# Reviewing a nanobody against a PaaI family thioesterase

The starting design is a nanobody (VHH) that sets its CDR2 against a strand and a neighbouring helix of a PaaI family thioesterase from Rhodovulum sulfidophilum.

Target sequence: MEIAERHSNAEGRMHGGVIASLLDAACGLPVRFIAPETDLVRAVTLTLSVSYIAAPKGPRVRATGRITGGGHRLVFSSGEVRDTDGRLIATATGSFKRLAPAAPGPTSKEPT

Starting design: EVQLVESGGGLVQAGGSLRLSCVASGITVETALLAWYRQPPGNERDWVATIYLIIENYADSVKGRFTVSRDNAKNTLYLQMNSLEPEDTATYYCWDANNKIWGQGTLVTVSS

Predicted starting complex, target first:
């Protein structure tokens, strides 16, 4: 009895990298919204910690994220990836820095 | 030129369902960062949901009742609204974050 382990291993490694990228985006995306404004602020990831829970059973997954804390400039989020049946595939926590406009008052009209 | 055209609004009784459509031109909805916002009468525009690739985010007030989706072949964004409440009464807008373009809006009225 032969199994396609070589084929599965390559696909498994690629799935892990894709899942981490999805979690980075899902955690960061809520950080970029400013209600009620129309502008989407820029943000960069500072940290992302991913926990892989289960392998995806098919090609379709969903990623969600939400802000869990922080302030105007430094924001914390959590996220998860689930398959279409709701099975938990992976989770993440992360921190992000907003780059879009600083709060009024910085003297950054300067410099050099 | 990017254009977004919403449709599907109307009058519905509480507990009912509606599906809103946002037909896009000048962008590809499959890869666009798109969102639904709503503006209740006399109030500011509030974020409702975001979709980017396979990432979905929802405001707490609509989570579990509303589902964002798209049809890439029709280049159309959808908002499925179930278990509608009078508080969901608003003009609903789709928004393209990359080009900062709003649709014209579609009015949803939920009566008790």
């Amino acid at each position: 009895m032969e199994i396609a382990e070589r084929h599965s291993n390559a696909e498994g490694r690629m799935h892990g990298g894709v899942i981490a990228s999805l979690l980075d985006a899902a955690c960061g995306l809520p950080v970029r919204f400013i209600a009620p404004e129309t502008d989407l602020v820029r943000a960069v990831t500072l940290t992302l910690s991913v926990s892989y829970i289960a392998a995806p059973k098919g090609p379709r997954v969903r990623a969600t994220g939400r802000i869990t804390g922080g302030g105007h400039r430094l924001v914390f989020s959590s996220g998860e990836v689930r398959d279409t049946d709701g099975r938990l595939i992976a989770t993440a926590t992360g921190s992000f820095k907003r780059l879009a406009p600083a709060a009024p008052g910085p003297t950054s009209k300067e410099p050099t | 030129e990017v254009q977004l055209v919403e449709s599907g609004g109307g009058l519905v009784q509480a507990g009912g369902s509606l599906r809103l459509s946002c037909v896009a031109s000048g962008i590809t909805v499959e890869t666009a960062l798109l969102a639904w916002y709503r503006q209740p009468p006399g109030n500011e525009r509030d974020w409702v949901a975001t979709i980017y690739l396979i990432i979905e985010n929802y405001a707490d007030s609509v989570k579990g009742r509303f589902t964002v989706s798209r049809d890439n072949a029709k280049n159309t964004l959808y908002l499925q609204m179930n278990s509608l409440e009078p508080e969901d009464t608003a003009t609903y807008y789709c928004w393209d974050a990359n080009n900062k373009i709003w649709g014209q809006g579609t009015l949803v009225t939920v009566s008790s």

Residues are numbered sequentially along each chain, without an antibody numbering scheme. Every structure and binding effect here is computed rather than measured.

In CDR2, the backbones of I54 and E56 hydrogen-bond to target strand residue A63, and E56 forms a salt bridge with target R62. Binder I54, I55 and N57 cover the target helix from L22 to P30. Binder L33, W47, T50, W95 and A97 gather around target L29, F33 and L40, while K100 in CDR3 pairs with target D39. Each round makes replacements in the working design, the best one so far.

## Round 1: I54F and I55F

The I54F, I55F variant's affinity is estimated to be lower than that of the starting design. These CDR2 isoleucines rest against target L22, V61, A25 and A26, and with both replaced, no reliable binding arrangement emerges. Aromatic rings may be too bulky here, though either could be responsible.

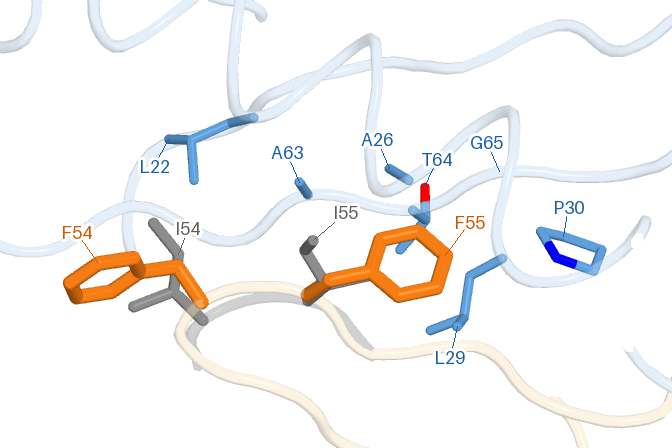
I54F and I55F overlaid on the earlier pose near target L22, A26 and A63, with old side chains gray, new ones orange and target residues blue. These views use one predicted model apiece and draw its polar contacts as dashes; the text counts only contacts that most of the models share.

## Round 2: L33I and I54M

With L33I and I54M, predicted binding improves, and both enter the working design. In CDR1, I33 only grazes target L40, where leucine met both L29 and L40. M54 gives up target V61 but keeps L22 and the backbone bond to A63. Binder I55 now reaches target L22 too, and binder Y52 meets L29. Flexible methionine may let CDR2 settle better, but neither replacement is isolated.

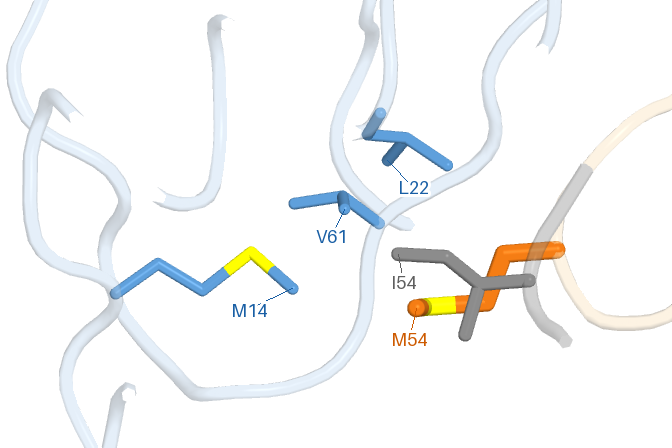
I54M beside target M14, L22 and V61.

## Round 3: N57R

Modelling of N57R indicates impaired binding. Asparagine hydrogen-bonds to the backbone of target A26 and G65, bridging helix and strand. Arginine instead lies along target L29 and P30 and bonds to the backbone of F33, while binder I55 loses target L22. The long, charged side chain probably fits this tight junction poorly.

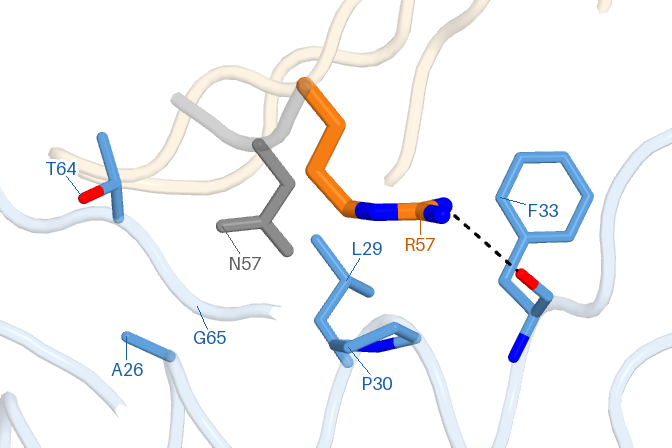
N57R among target A26, L29, P30, F33 and G65.

## Round 4: Y52T, M54A and E56Y

With Y52T, M54A and E56Y, the modelled complex seems far more loosely bound and has no dependable pose. The replacements shrink the side chains covering target L29 and L22 and remove the charge that pairs with R62. Any of these losses could unsettle CDR2.

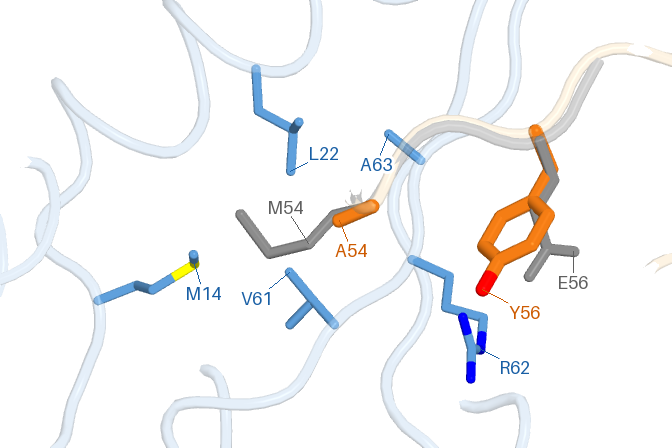
M54A and E56Y overlaid on the earlier pose near target L22, V61, R62 and A63.

## Round 5: N57A

Under N57A, the interface is expected to become neither stronger nor weaker, so asparagine stays. Alanine gives up the hydrogen bonds to target A26 and G65 but still touches P30, and binder W47 gains contact with target P30 and F33. Those bonds appear dispensable, perhaps because nonpolar contact compensates.

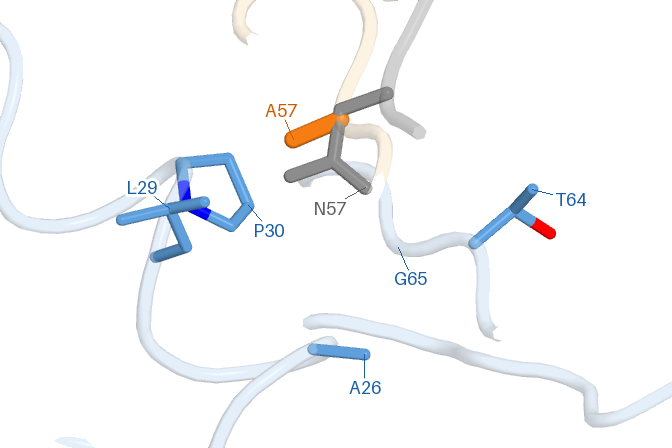
N57A near target A26, P30 and G65.

## Round 6: Y52F, I55F and E56D

The affinity of the Y52F, I55F, E56D variant is estimated to be far below that of the working design, and no convincing pose is found. The original side chains meet target L29, the L22 to A26 stretch and R62, respectively. I55F is shared with round 1, which suggests crowding against the helix without proving it.

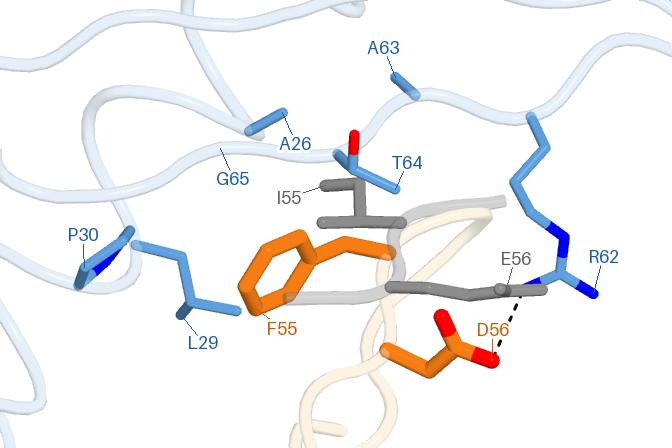
I55F and E56D near target A26, L29, R62 and A63.

## Round 7: T50A, E56D and N57A

With T50A, E56D and N57A, computed binding improves greatly, and all three are carried forward. A50 sits against target F33, which threonine only brushed. D56 gives up the R62 salt bridge, hydrogen-bonds to target T64 and extends the backbone pairing from A63 to G65. A57 retains target P30.

Shorter side chains plausibly let CDR2 lie closer along the strand. Since N57A alone was neutral, the gain seems to need at least one of the other replacements.

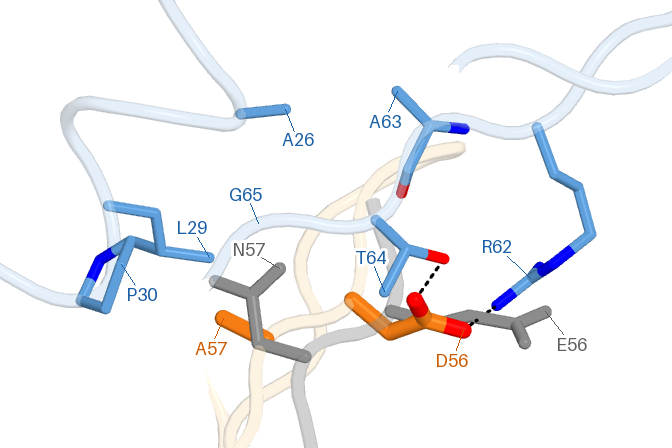
E56D and N57A beside target P30, R62, A63, T64 and G65.

## Round 8: I33N, A50T and M54I

Model output for I33N, A50T and M54I points to weaker binding. N33 leaves target L40 for F33, and binder A97 also loses L40. T50 adds target L29 to its F33 contact, and I54 adds target M1 while keeping L22 and A63. Uncovering the hydrophobic L40 may be costly, but two earlier replacements are also reversed, so the cause is uncertain.

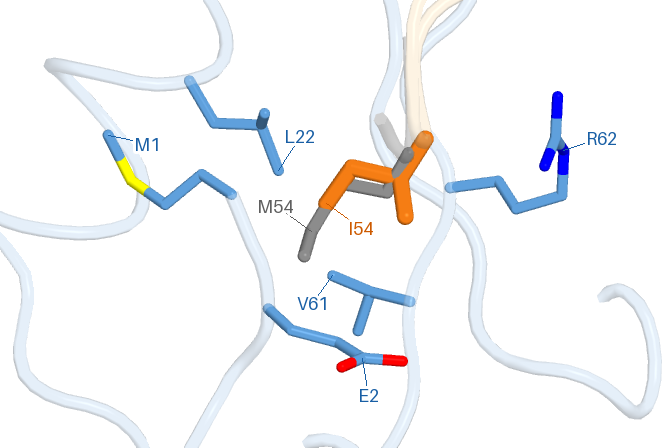
M54I near target M1, L22 and V61.

## Round 9: I33E, A50F and K100T

With I33E, A50F and K100T, the predicted complex seems much looser, with no trustworthy placement of the binder. A charge replaces the hydrophobic partner of target L40, a large ring replaces the methyl against target F33, and the salt bridge to target D39 becomes impossible. Each is a plausible liability.

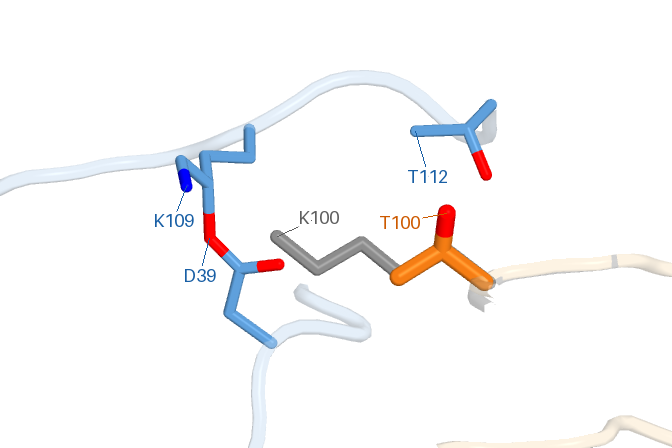
K100T overlaid on the earlier pose near target D39, K109 and T112.

## Round 10: I51L

Under I51L, the interface is predicted to keep about the same strength, and isoleucine stays. I51 has no consistent target contact, and leucine only skims target R62, which binder D56 now also touches. This CDR2 position seems peripheral to binding.

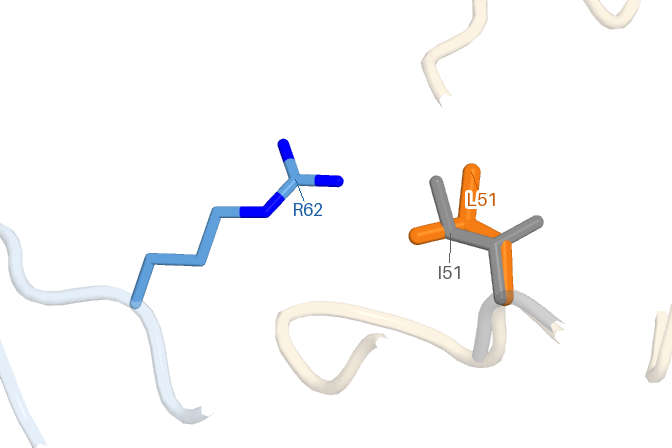
I51L beside target R62.

## Round 11: A57G and K100R

The A57G, K100R variant's estimated affinity is close to that of the working design, and neither replacement is kept. Glycine loosens the contact with target P30, while binder A50 picks up target L29. Arginine preserves the salt bridge to target D39, as its positive charge would suggest.

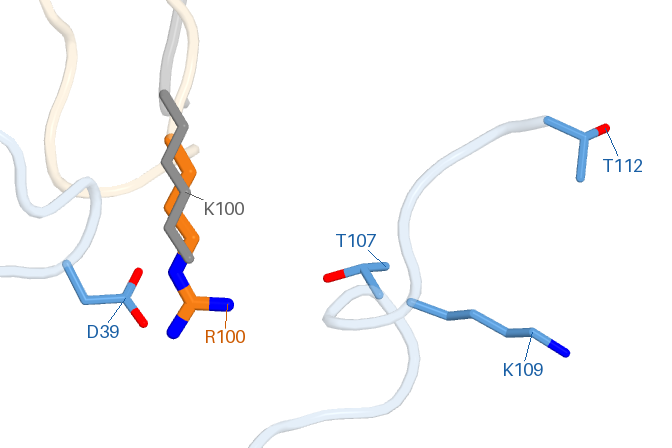
K100R near target D39, T107, K109 and T112.

## Round 12: A35V, D56V and K100Y

With A35V, D56V and K100Y, predicted binding deteriorates sharply. V35 in CDR1 still meets target F33. V56 keeps the backbone pairing and touches target R62 and T64, but cannot hydrogen-bond through its side chain. Y100 touches target D39 without a salt bridge. The lost polar interactions are the likeliest explanation, although their shares are unknown.

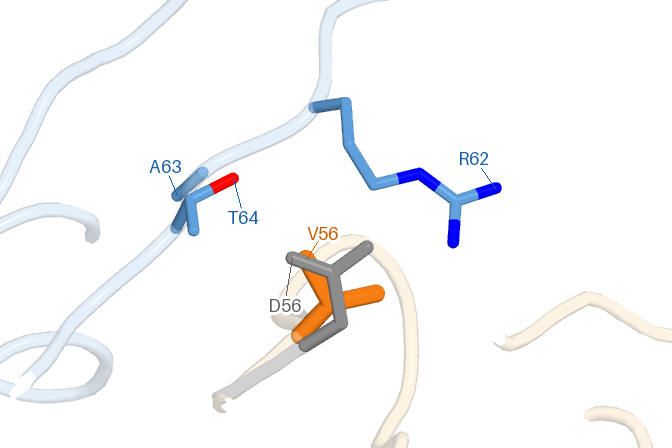
D56V beside target R62, A63 and T64.

## Round 13: A35V, Y58A and K100R

Modelling of A35V, Y58A and K100R shows essentially unaltered binding, and the working design stands. V35 keeps target F33 and R100 keeps the D39 salt bridge. In CDR2, A58 loses tyrosine's contact with target T64 and its backbone bond to G65. Valine at 35 is tolerated here, which points to D56V or K100Y as the problem in round 12.

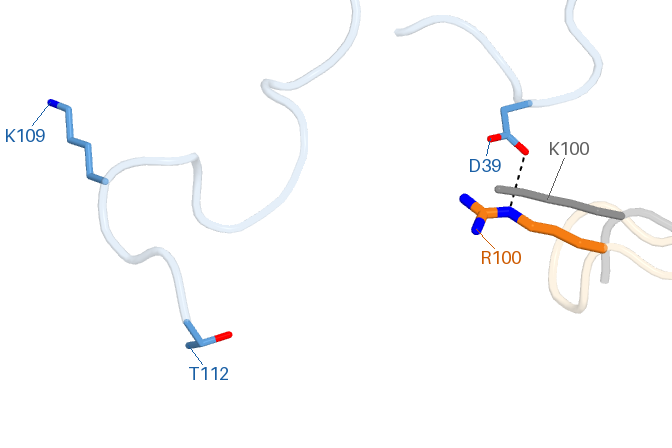
K100R near target D39, K109 and T112.

## Round 14: I55L and K100R

With I55L and K100R, the modelled complex seems just as tightly bound, and neither is adopted. Leucine keeps target A25 and A26 but loses L22 and L29, while arginine again pairs with D39. An aliphatic side chain of this size appears sufficient at 55, even with less reach.

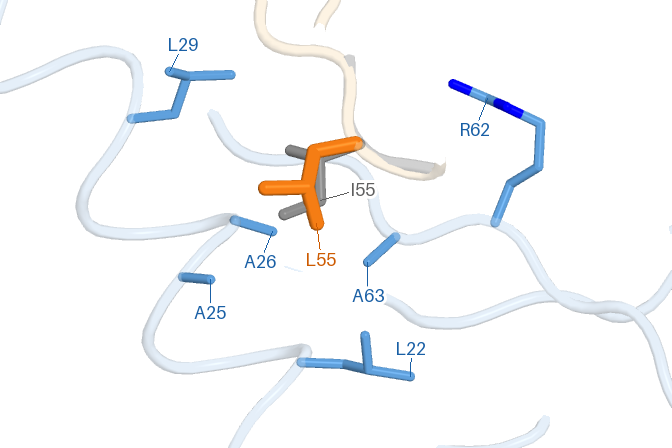
I55L against target L22, A25, A26 and L29.

## Round 15: W95I

Under W95I, the interface is expected to become stronger, and the replacement joins the working design. Both residues at this CDR3 position touch target T38. With isoleucine, framework Y37 gains contact with target E37 and T38 and hydrogen-bonds to the E37 backbone. Removing the bulky indole may let this target loop approach the framework.

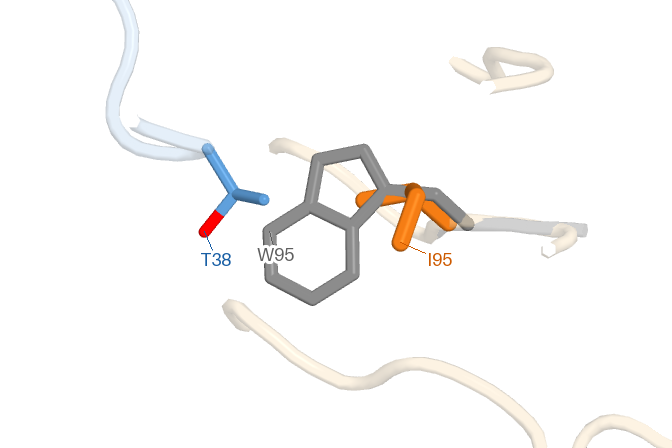
W95I beside target T38.

## Round 16: Y58R

The Y58R variant's affinity is estimated to be near that of the working design, so tyrosine stays. Arginine only grazes target T64 and G65 and loses the backbone bond to G65, while binder V68 gains a hydrogen bond with target R62. As in round 13, the ring seems optional.

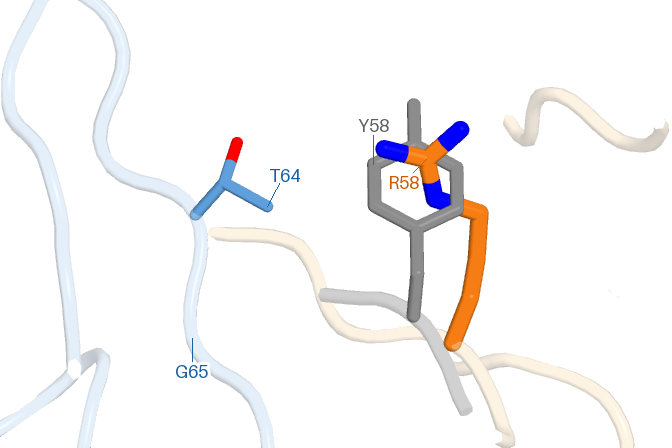
Y58R beside target T64 and G65.

## Round 17: I33L

With I33L, computed binding holds steady, and isoleucine is retained. Leucine lightly touches target L29 and L40, where isoleucine rests on L40. Binder Y37 loses target A35 and E37, while binder W102 gains target T38. The two aliphatic residues look interchangeable here, hinting that I54M mattered more in round 2.

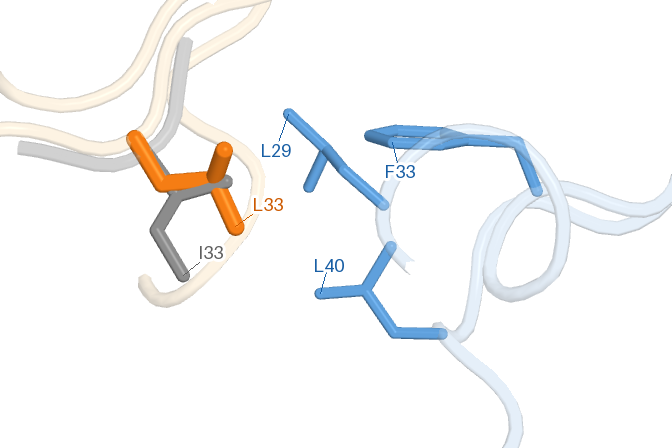
I33L near target L29, F33 and L40.

## Round 18: I33L and I95W

Model output for I33L with I95W suggests little change in binding, and neither is kept. L33 again brushes target L29 and L40, W95 touches T38 as isoleucine does, and binder Y37 and W102 shift as in round 17. Restoring tryptophan has no clear cost here, so the advantage of I95 may depend on I33. The contacts do not settle this.

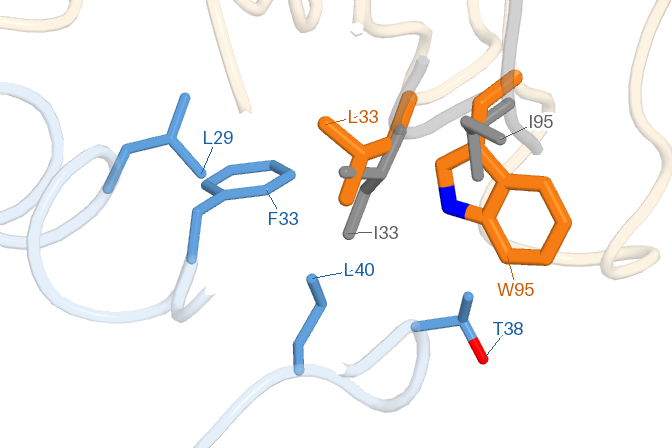
I33L and I95W near target L29, F33, T38 and L40.

## Round 19: A35D

With A35D, the predicted complex seems far more loosely bound. Aspartate touches target F33 as alanine does, and binder Y37 loses target A35 and E37. Those same losses were tolerated in rounds 17 and 18, so the more likely cause is a carboxylate buried against a nonpolar ring.

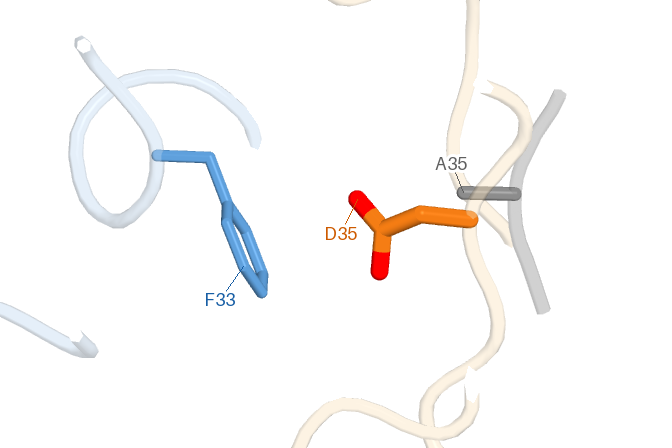
A35D beside target F33.

## The final design

The best design is the one from round 15, carrying L33I, T50A, I54M, E56D, N57A and W95I. Its modelled interface is confident, and its predicted binding is far better than that of the starting design.

Final design: EVQLVESGGGLVQAGGSLRLSCVASGITVETAILAWYRQPPGNERDWVAAIYLMIDAYADSVKGRFTVSRDNAKNTLYLQMNSLEPEDTATYYCIDANNKIWGQGTLVTVSS

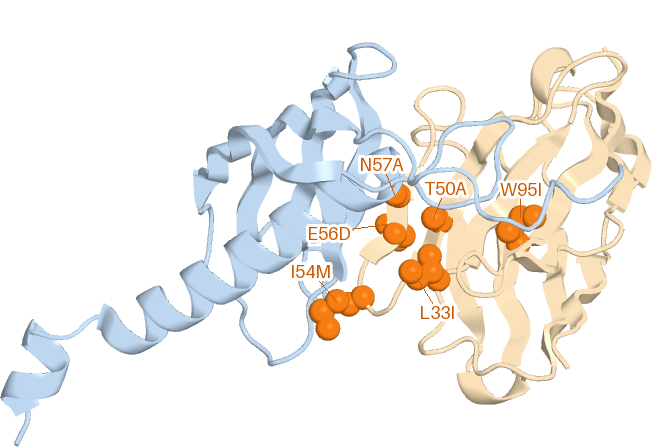
The whole final complex, with the target pale blue, the binder pale orange and side chains that differ from the start as orange spheres.

## What this target wants

The predictions favor a CDR2 whose backbone pairs with the target strand at A63 and G65, with aspartate at binder 56 bonding to target T64. Against the target helix, they favor methionine at binder 54, isoleucine or leucine at 55, and small residues at 50 and 57. Much of this evidence comes from combined replacements.

Around target F33 and L40, they favor nonpolar partners: alanine or valine at binder 35 and isoleucine or leucine at 33. Lysine or arginine at binder 100 serves target D39. Isoleucine at binder 95 is preferred alongside I33, with framework Y37, E44 and R45 meeting the target loop from P36 to T38. Binder positions 51 and 58 tolerate the changes tried.

The clearest things to avoid are aspartate at binder 35 and arginine at 57, each predicted to weaken binding on its own. Aromatic residues at 50, 54 or 55, polar residues at 33, nonpolar or aromatic replacements at 56 and loss of the positive charge at 100 appear only in combinations with weaker predicted binding, so they call for caution although none is individually shown to be the cause.